User: The target is the single-strand binding family protein from Mycoplasma feriruminatoris.

Target sequence: MNSITLIGQIQGNARLIDTSKDKTINFYEFILKVPRENHIKGEQEYDYFVIKHMINVLQEKFNLYDKTTIVVQGTIESHLFDDNIRSAEYDVWVEKIIYLTTRKTTQ

Starting nanobody, numbered sequentially along the chain: EVQLVESGGGLVQPGGSLTLSCAASGSKLRFRFMAWYRQAPGKKRELVAGITRGGSADYMDSVKGRFTISRDNAKNSVYLQMNSLRAEDTAVYYCAAFLYRRGRFNFYWGQGTLVTVSS

Co-folded model of the target and the binder:
């Protein structure tokens, strides 16, 4: 079973990384700012996750804008540096996004 | 060398149904996205339906409610159930599969299967 759920706020607008030659598929990357559970008063701590998302042209309107609060449901995938499992890096891939708040773009 | 092989095309009357099937052979690659495209005579190829590895599906507006995409990850296969077919659905249907690896898009196409909707 490979499943990850993250709840947080998008930091900065999503960035287009790549587009298929026929322009039907776009790869986006964004930062998800996730509050840590904190039992110590004073300062809220955060984790910052790079999230990868493949969006096809059939998907409905998509709001990966700064400060949008979302749930990311997806998978975490490793890649190894020099075949060393202790040097693994991880990619978070979106399966589904659930929007928890909608931010107005007209202020 | 990945080969995508479509089957299930043919001639059908309006209102009829067909099931298209596509299997990827010669590869253990785990495609992140699999899809059906179609190309009608004189038109550009268009994305009809797509499905993620986890089963999230998207459809073009004109086929919503009539077509259902599904996949079998163990068989590296994708299917298109087409119901309530119309003359405008007549096209060559292509299976496609996608992954992003080593900083590049890897995009694989089938040879196509003809679907003709006619009286």
């Amino acid at each position: 079973m490979n499943s990850i759920t993250l709840i947080g706020q998008i930091q900065g607008n999503a960035r287009l990384i790549d587009t298929s030659k026929d322009k039907t598929i776009n790869f986006y990357e964004f930062i998800l700012k996730v509050p840590r559970e904190n039992h110590i008063k004073g300062e809220q701590e955060y984790d910052y996750f790079v999230i990868k998302h493949m969006i096809n042209v059939l998907q409905e309107k998509f709001n990966l804008y700064d400060k949008t609060t979302i749930v990311v449901q997806g998978t975490i995938e490793s890649h190894l540096f020099d075949d060393n499992i202790r040097s693994a890096e991880y990619d978070v891939w979106v399966e589904k996004i659930i929007y928890l708040t909608t931010r107005k773009t007209t202020q | 060398e990945v080969q995508l092989v479509e089957s299930g095309g043919g001639l059908v009357q309006p209102g009829g149904s067909l099931t298209l099937s596509c299997a990827a052979s010669g590869s253990k690659l785990r495609f992140r996205f699999m899809a059906w495209y179609r190309q009608a005579p004189g038109k550009k190829r268009e994305l009809v339906a797509g499905i993620t590895r986890g089963g999230s599906a998207d459809y073009m507006d004109s086929v919503k409610g009539r077509f259902t995409i599904s996949r079998d990850n163990a068989k590296n296969s994708v299917y298109l159930q087409m119901n309530s077919l119309r003359a405008e659905d007549t096209a060559v249907y292509y299976c496609a599969a996608f992954l992003y690896r080593r900083g590049r898009f890897n995009f694989y196409w089938g040879q196509g299967t003809l679907v003709t909707v006619s009286s």

Expert: Every structure and binding outcome here is predicted from models of the complex, not measured.

User: What does Thr52→Arg/Asn106→Ser do to the nanobody?

Expert: It gives a better predicted binder, which becomes the current lead. In CDR2, Thr52 hydrogen-bonds to target Glu95, whereas the longer arginine lies against Glu95 and bonds to target Gln59. Binder Gly55 and Ser56 also gain hydrogen bonds to Glu95. Position 106 in CDR3 makes no lasting contact either way, so arginine is the likelier cause, though this trial does not isolate it.

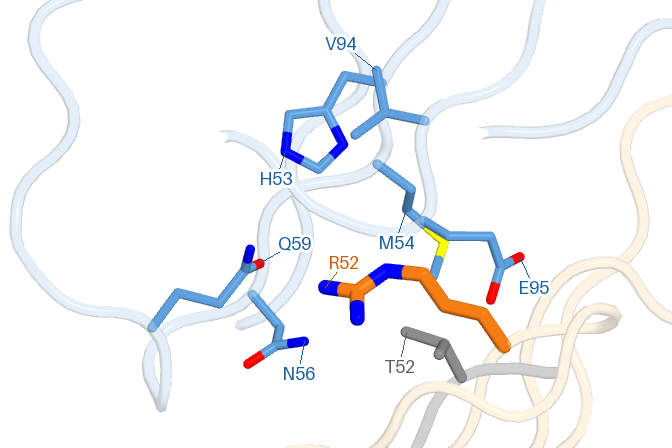
Thr52→Arg, with the old side chain gray, the new one orange, and target residues including Gln59 and Glu95 blue. The close-ups each come from a single predicted structure, whose polar contacts are dashed; the description keeps to bonds found in a majority of the models.

User: What about Arg53→Tyr next door?

Expert: It is expected to help and is carried forward. Arg53 gives up a salt bridge to target Glu77, and tyrosine only grazes target Glu95. However, binder Arg30 now pairs with Glu77, and binder Arg32 gains a hydrogen bond to target Thr75. The benefit may come from these CDR1 arginines settling in once a competing positive charge is gone.

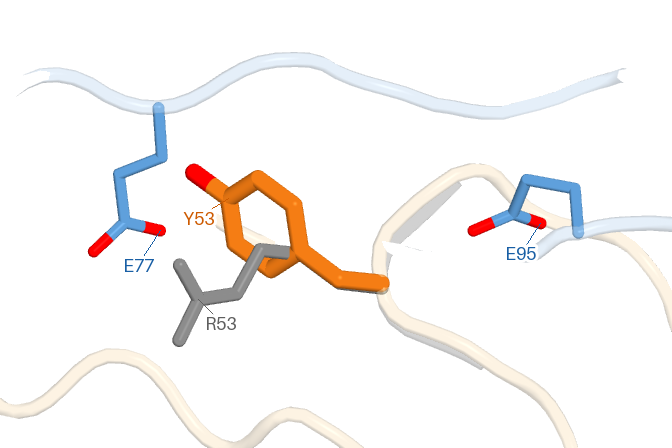
Arg53→Tyr with target Glu77 and Glu95.

User: How does Arg52→Ser/Tyr53→Phe compare?

Expert: It is a poorer predicted binder, so the current lead stays. Serine hydrogen-bonds to target Glu95 but lacks arginine's link to Gln59, and phenylalanine finds no stable contact. The bonds from binder Gly54 to Glu95 and binder Arg32 to target Thr75 also disappear. Either mutation could be responsible.

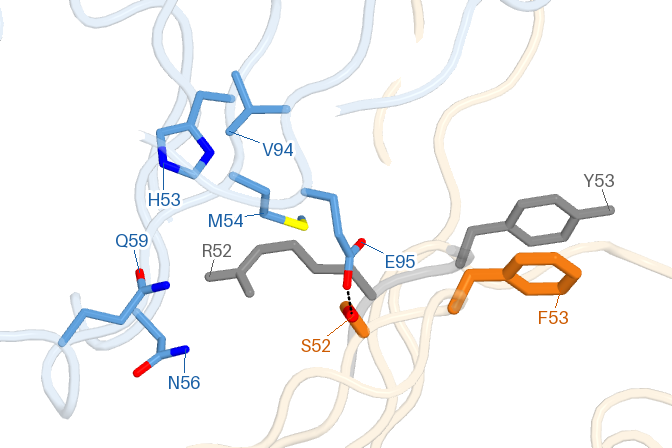
Arg52→Ser/Tyr53→Phe with target residues including Gln59 and Glu95.

User: And Phe105→Asn in CDR3?

Expert: This is expected to hurt badly and is dropped. The phenyl ring rests against target Asp18, Ser20, Phe27 and Met54, while asparagine only brushes Asp18 and Phe27. A small polar amide probably cannot replace the ring's cover over the hydrophobic Phe27 and Met54.

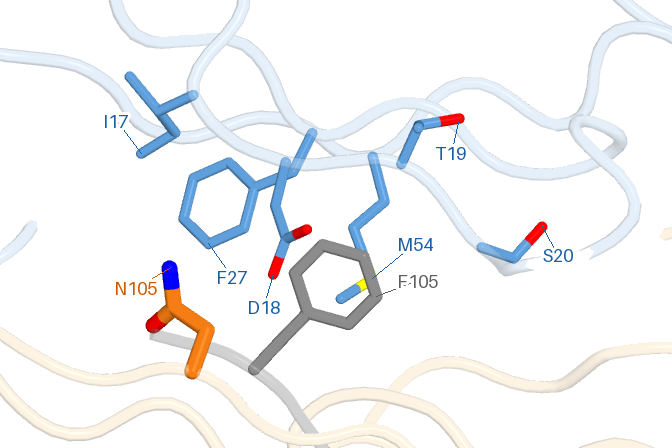
Phe105→Asn with target residues including Asp18, Ser20, Phe27 and Met54.

User: What happens with Phe107→Glu?

Expert: The variant is a better predicted binder and becomes the current lead. This CDR3 phenylalanine hardly reaches target Asp22. Glutamate sits against target Ser20 and Lys21 and hydrogen-bonds to the Lys21 backbone, suggesting that this polar loop is better served by a hydrogen-bond acceptor. Binder Phe105 also picks up contact with target Ile25.

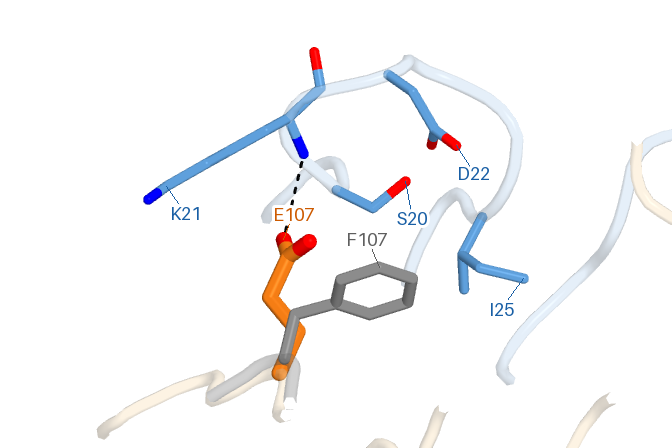
Phe107→Glu with target Ser20, Lys21, Asp22 and Ile25.

User: How does Arg52→Ser/Asp58→Asn fare?

Expert: The pair is expected to hurt and is not kept. In CDR2, Asn58 preserves aspartate's contacts with target Asn56 and Leu58 and adds one with Gln59. Ser52 bonds to target Glu95 instead of Gln59, while the backbones of binder Gly55 and Ser56 lose their bonds to Glu95. That loosening may explain the result, but the two mutations are not separated.

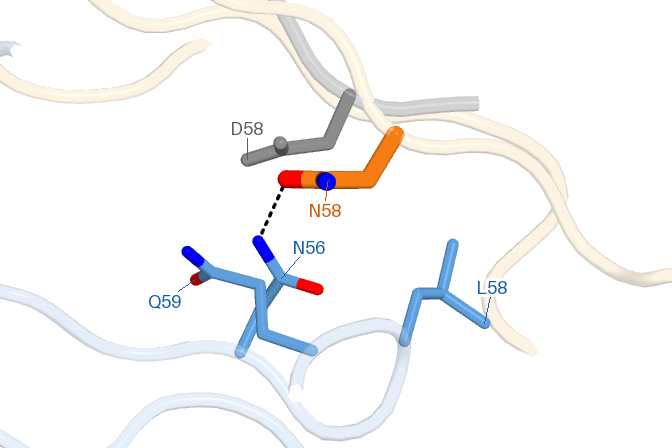
Asp58→Asn with target Asn56, Leu58 and Gln59.

User: What about Arg52→Asn alone?

Expert: It makes a poorer predicted binder, so arginine stays. Asparagine touches target Glu95 and bonds to its backbone, but the link from position 52 to target Gln59 goes, as does one bond from binder Ser56 to Glu95. A new bond from binder Asp58 to Gln59 apparently does not compensate. Arginine's reach and its positive charge beside Glu95 may both matter.

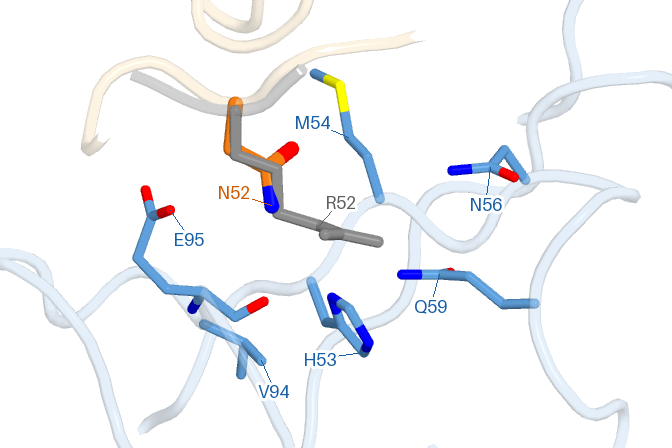
Arg52→Asn with target residues including Gln59 and Glu95.

User: What does Tyr100→Phe do?

Expert: Predicted binding is about the same, and the current lead keeps tyrosine. Both rings at this CDR3 position lie against target Phe27, Lys52 and Trp93, so the hydroxyl appears dispensable.

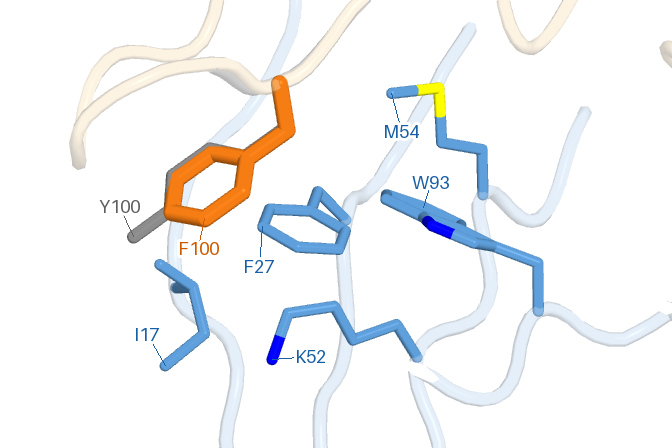
Tyr100→Phe with target residues including Phe27, Lys52 and Trp93.

User: And Phe98→Trp, also in CDR3?

Expert: It is expected to make little difference and is not adopted. The larger ring keeps contact with target Ile25 and extends to Ser20 and Met54, while binder Glu107 loses contact with Ser20. These changes may offset one another.

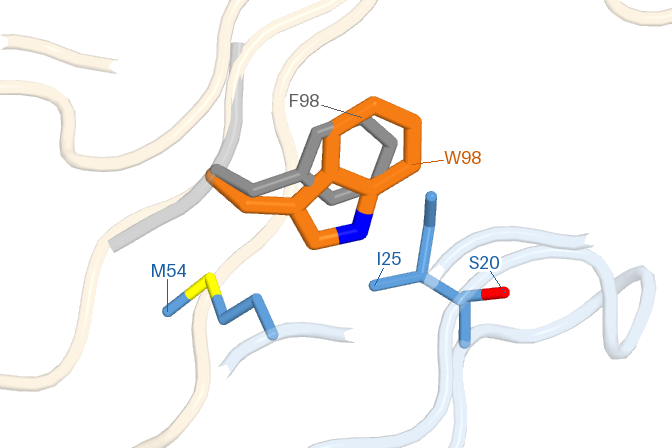
Phe98→Trp with target Ser20, Ile25 and Met54.

User: How about Phe33→Ser in CDR1?

Expert: That is a poorer predicted binder and is set aside. Phenylalanine fits against target Ile25 and Asn56, whereas serine only skims Ile25 and Met54. It is probably too short to fill the space.

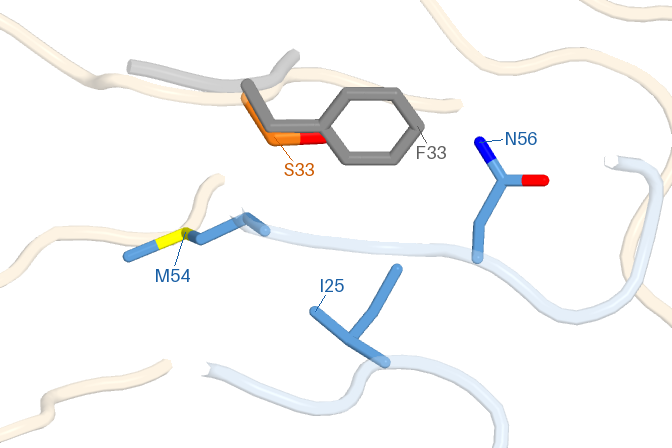
Phe33→Ser with target Ile25, Met54 and Asn56.

User: What comes of Leu99→Phe?

Expert: The prediction is essentially unchanged, so leucine stays. Either side chain at this CDR3 position has only marginal contact with target Met54, and the extra bulk finds no new partner.

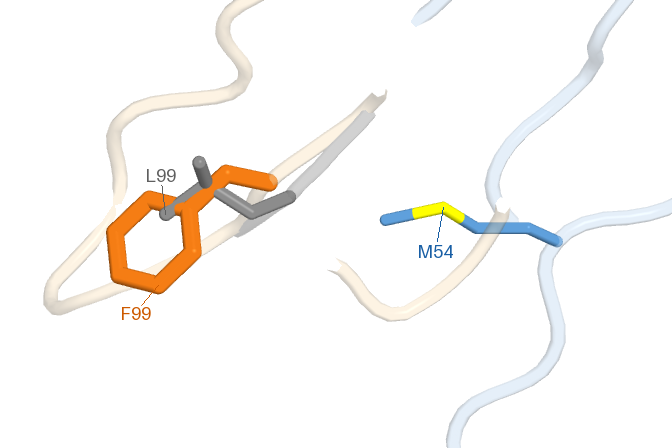
Leu99→Phe with target Met54.

User: What about Tyr59→Met/Glu107→Leu?

Expert: This is a far poorer predicted binder and is rejected. Position 59 in CDR2 remains peripheral, brushing target Gln59 instead of Leu58. Leucine cannot form glutamate's hydrogen bond to the target Lys21 backbone and only grazes that loop. Elsewhere, binder Phe33 loses target Asn56 and framework Leu47 loses target Val57 and Leu58, although framework Tyr37 gains a bond to target Asp22. Such scattered changes suggest a shift in how the nanobody sits, which cannot be assigned to one mutation.

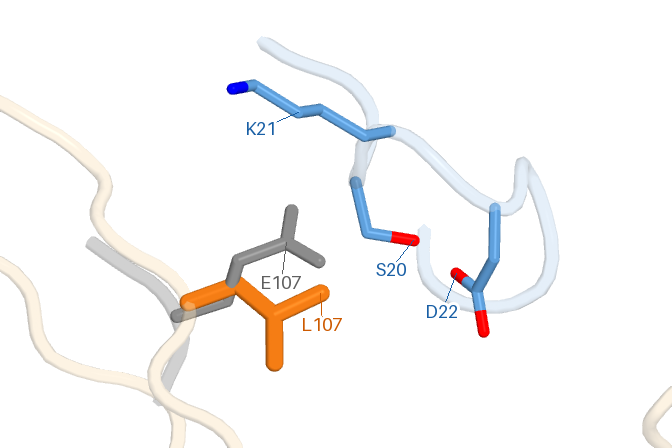
Glu107→Leu with target Ser20, Lys21 and Asp22.

User: And Arg52→Asn/Tyr53→Arg?

Expert: Together they are expected to hurt, leaving the current lead in place. Arg53 regains its salt bridge to target Glu77, but binder Arg32 loses its bond to target Thr75. Asn52 bonds to the target Glu95 backbone instead of Gln59, and binder Gly55 and Ser56 lose backbone bonds to Glu95. This agrees with the single-mutation trials at both positions.

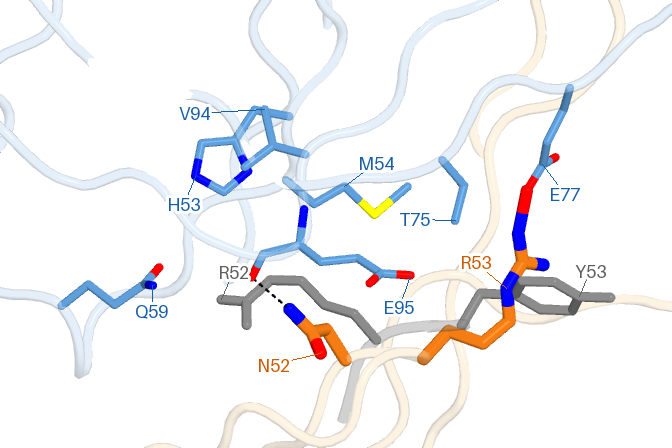
Arg52→Asn/Tyr53→Arg with target residues including Gln59, Thr75, Glu77 and Glu95.

User: How does Ser56→Lys/Phe98→Val turn out?

Expert: It yields a poorer predicted binder and is not carried forward. Lysine touches target Glu95 and Lys96 and keeps its own backbone bond to Glu95, but loses the bonds made by serine's hydroxyl. The smaller Val98 touches target Met54 instead of Ile25. Either loss could matter, and placing lysine near glutamate produces no salt bridge here.

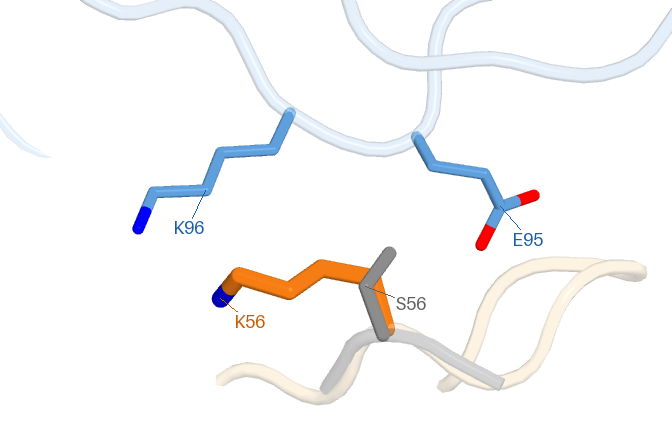
Ser56→Lys with target Glu95 and Lys96.

User: What does Tyr59→Asn do?

Expert: It leaves predicted binding about level, and tyrosine is retained. Both residues scarcely reach target Leu58. This tolerance points toward Glu107→Leu as the main problem in the earlier pair, although methionine at 59 is not tested alone.

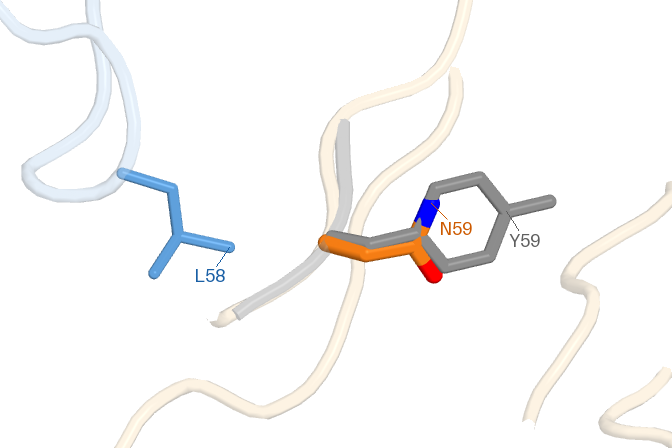
Tyr59→Asn with target Leu58.

User: How about Phe33→Arg?

Expert: It is a comparable predicted binder, so the current lead stands. Arginine keeps contact with target Ile25, lies against Met54 and bonds to its backbone, and forms a salt bridge with Glu60. Meanwhile, binder Leu47 shifts from target Val57 and Leu58 to Thr24 and Ile25, and binder Arg52 loses its bond to target Gln59. Taken with the serine trial, this suggests that position 33 needs reach more than aromaticity.

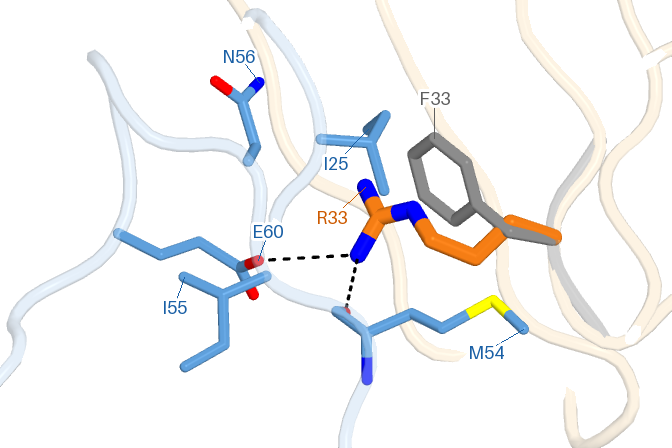
Phe33→Arg with target residues including Ile25, Met54 and Glu60.

User: And Gly54→Asn in CDR2?

Expert: It is expected to hurt, so glycine stays. Asparagine keeps the backbone bond to target Glu95 and adds some packing there, but binder Gly55 and Ser56 lose hydrogen bonds to that residue. Glycine's flexibility probably permits the turn that lines them up.

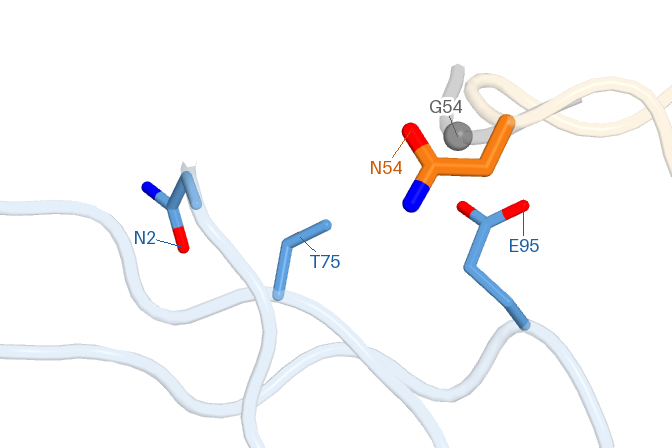
Gly54→Asn with target Asn2, Thr75 and Glu95.

User: Which design is best overall?

Expert: The current lead, carrying Thr52→Arg/Arg53→Tyr/Asn106→Ser/Phe107→Glu. It is a far better predicted binder than the start, and its interface is modelled with confidence.

Its sequence is: EVQLVESGGGLVQPGGSLTLSCAASGSKLRFRFMAWYRQAPGKKRELVAGIRYGGSADYMDSVKGRFTISRDNAKNSVYLQMNSLRAEDTAVYYCAAFLYRRGRFSEYWGQGTLVTVSS

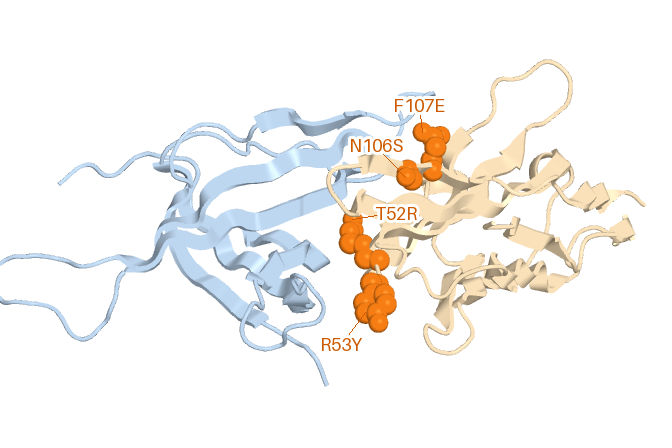
The whole final complex, with the target pale blue, the binder pale orange, and side chains that differ from the start as orange spheres.

User: What does this target want from a binder?

Expert: The predictions favor large side chains over target Ile25, Phe27, Met54 and Trp93, supplied by binder Phe105, aromatic rings at 98 and 100, and phenylalanine or arginine at 33. Framework Tyr37 and Leu47 extend the contact to target Thr24 and the stretch from Asn56 to Leu58.

Around that patch, they favor well-placed polar groups. Binder Arg52 reaches target Gln59, while binder Gly54, Gly55 and Ser56 hold target Glu95. Binder Arg30 and Arg32 pair with target Glu77, binder Asp58 bonds to target Asn56, and binder Glu107 bonds to the target Lys21 backbone.

In the binder, the predictions argue against small polar residues at 33 or 105, a shorter side chain at 52, arginine at 53, replacing Gly54 with asparagine, and hydrophobic residues at 107. Extra bulk at 98 or 99 brings no expected gain.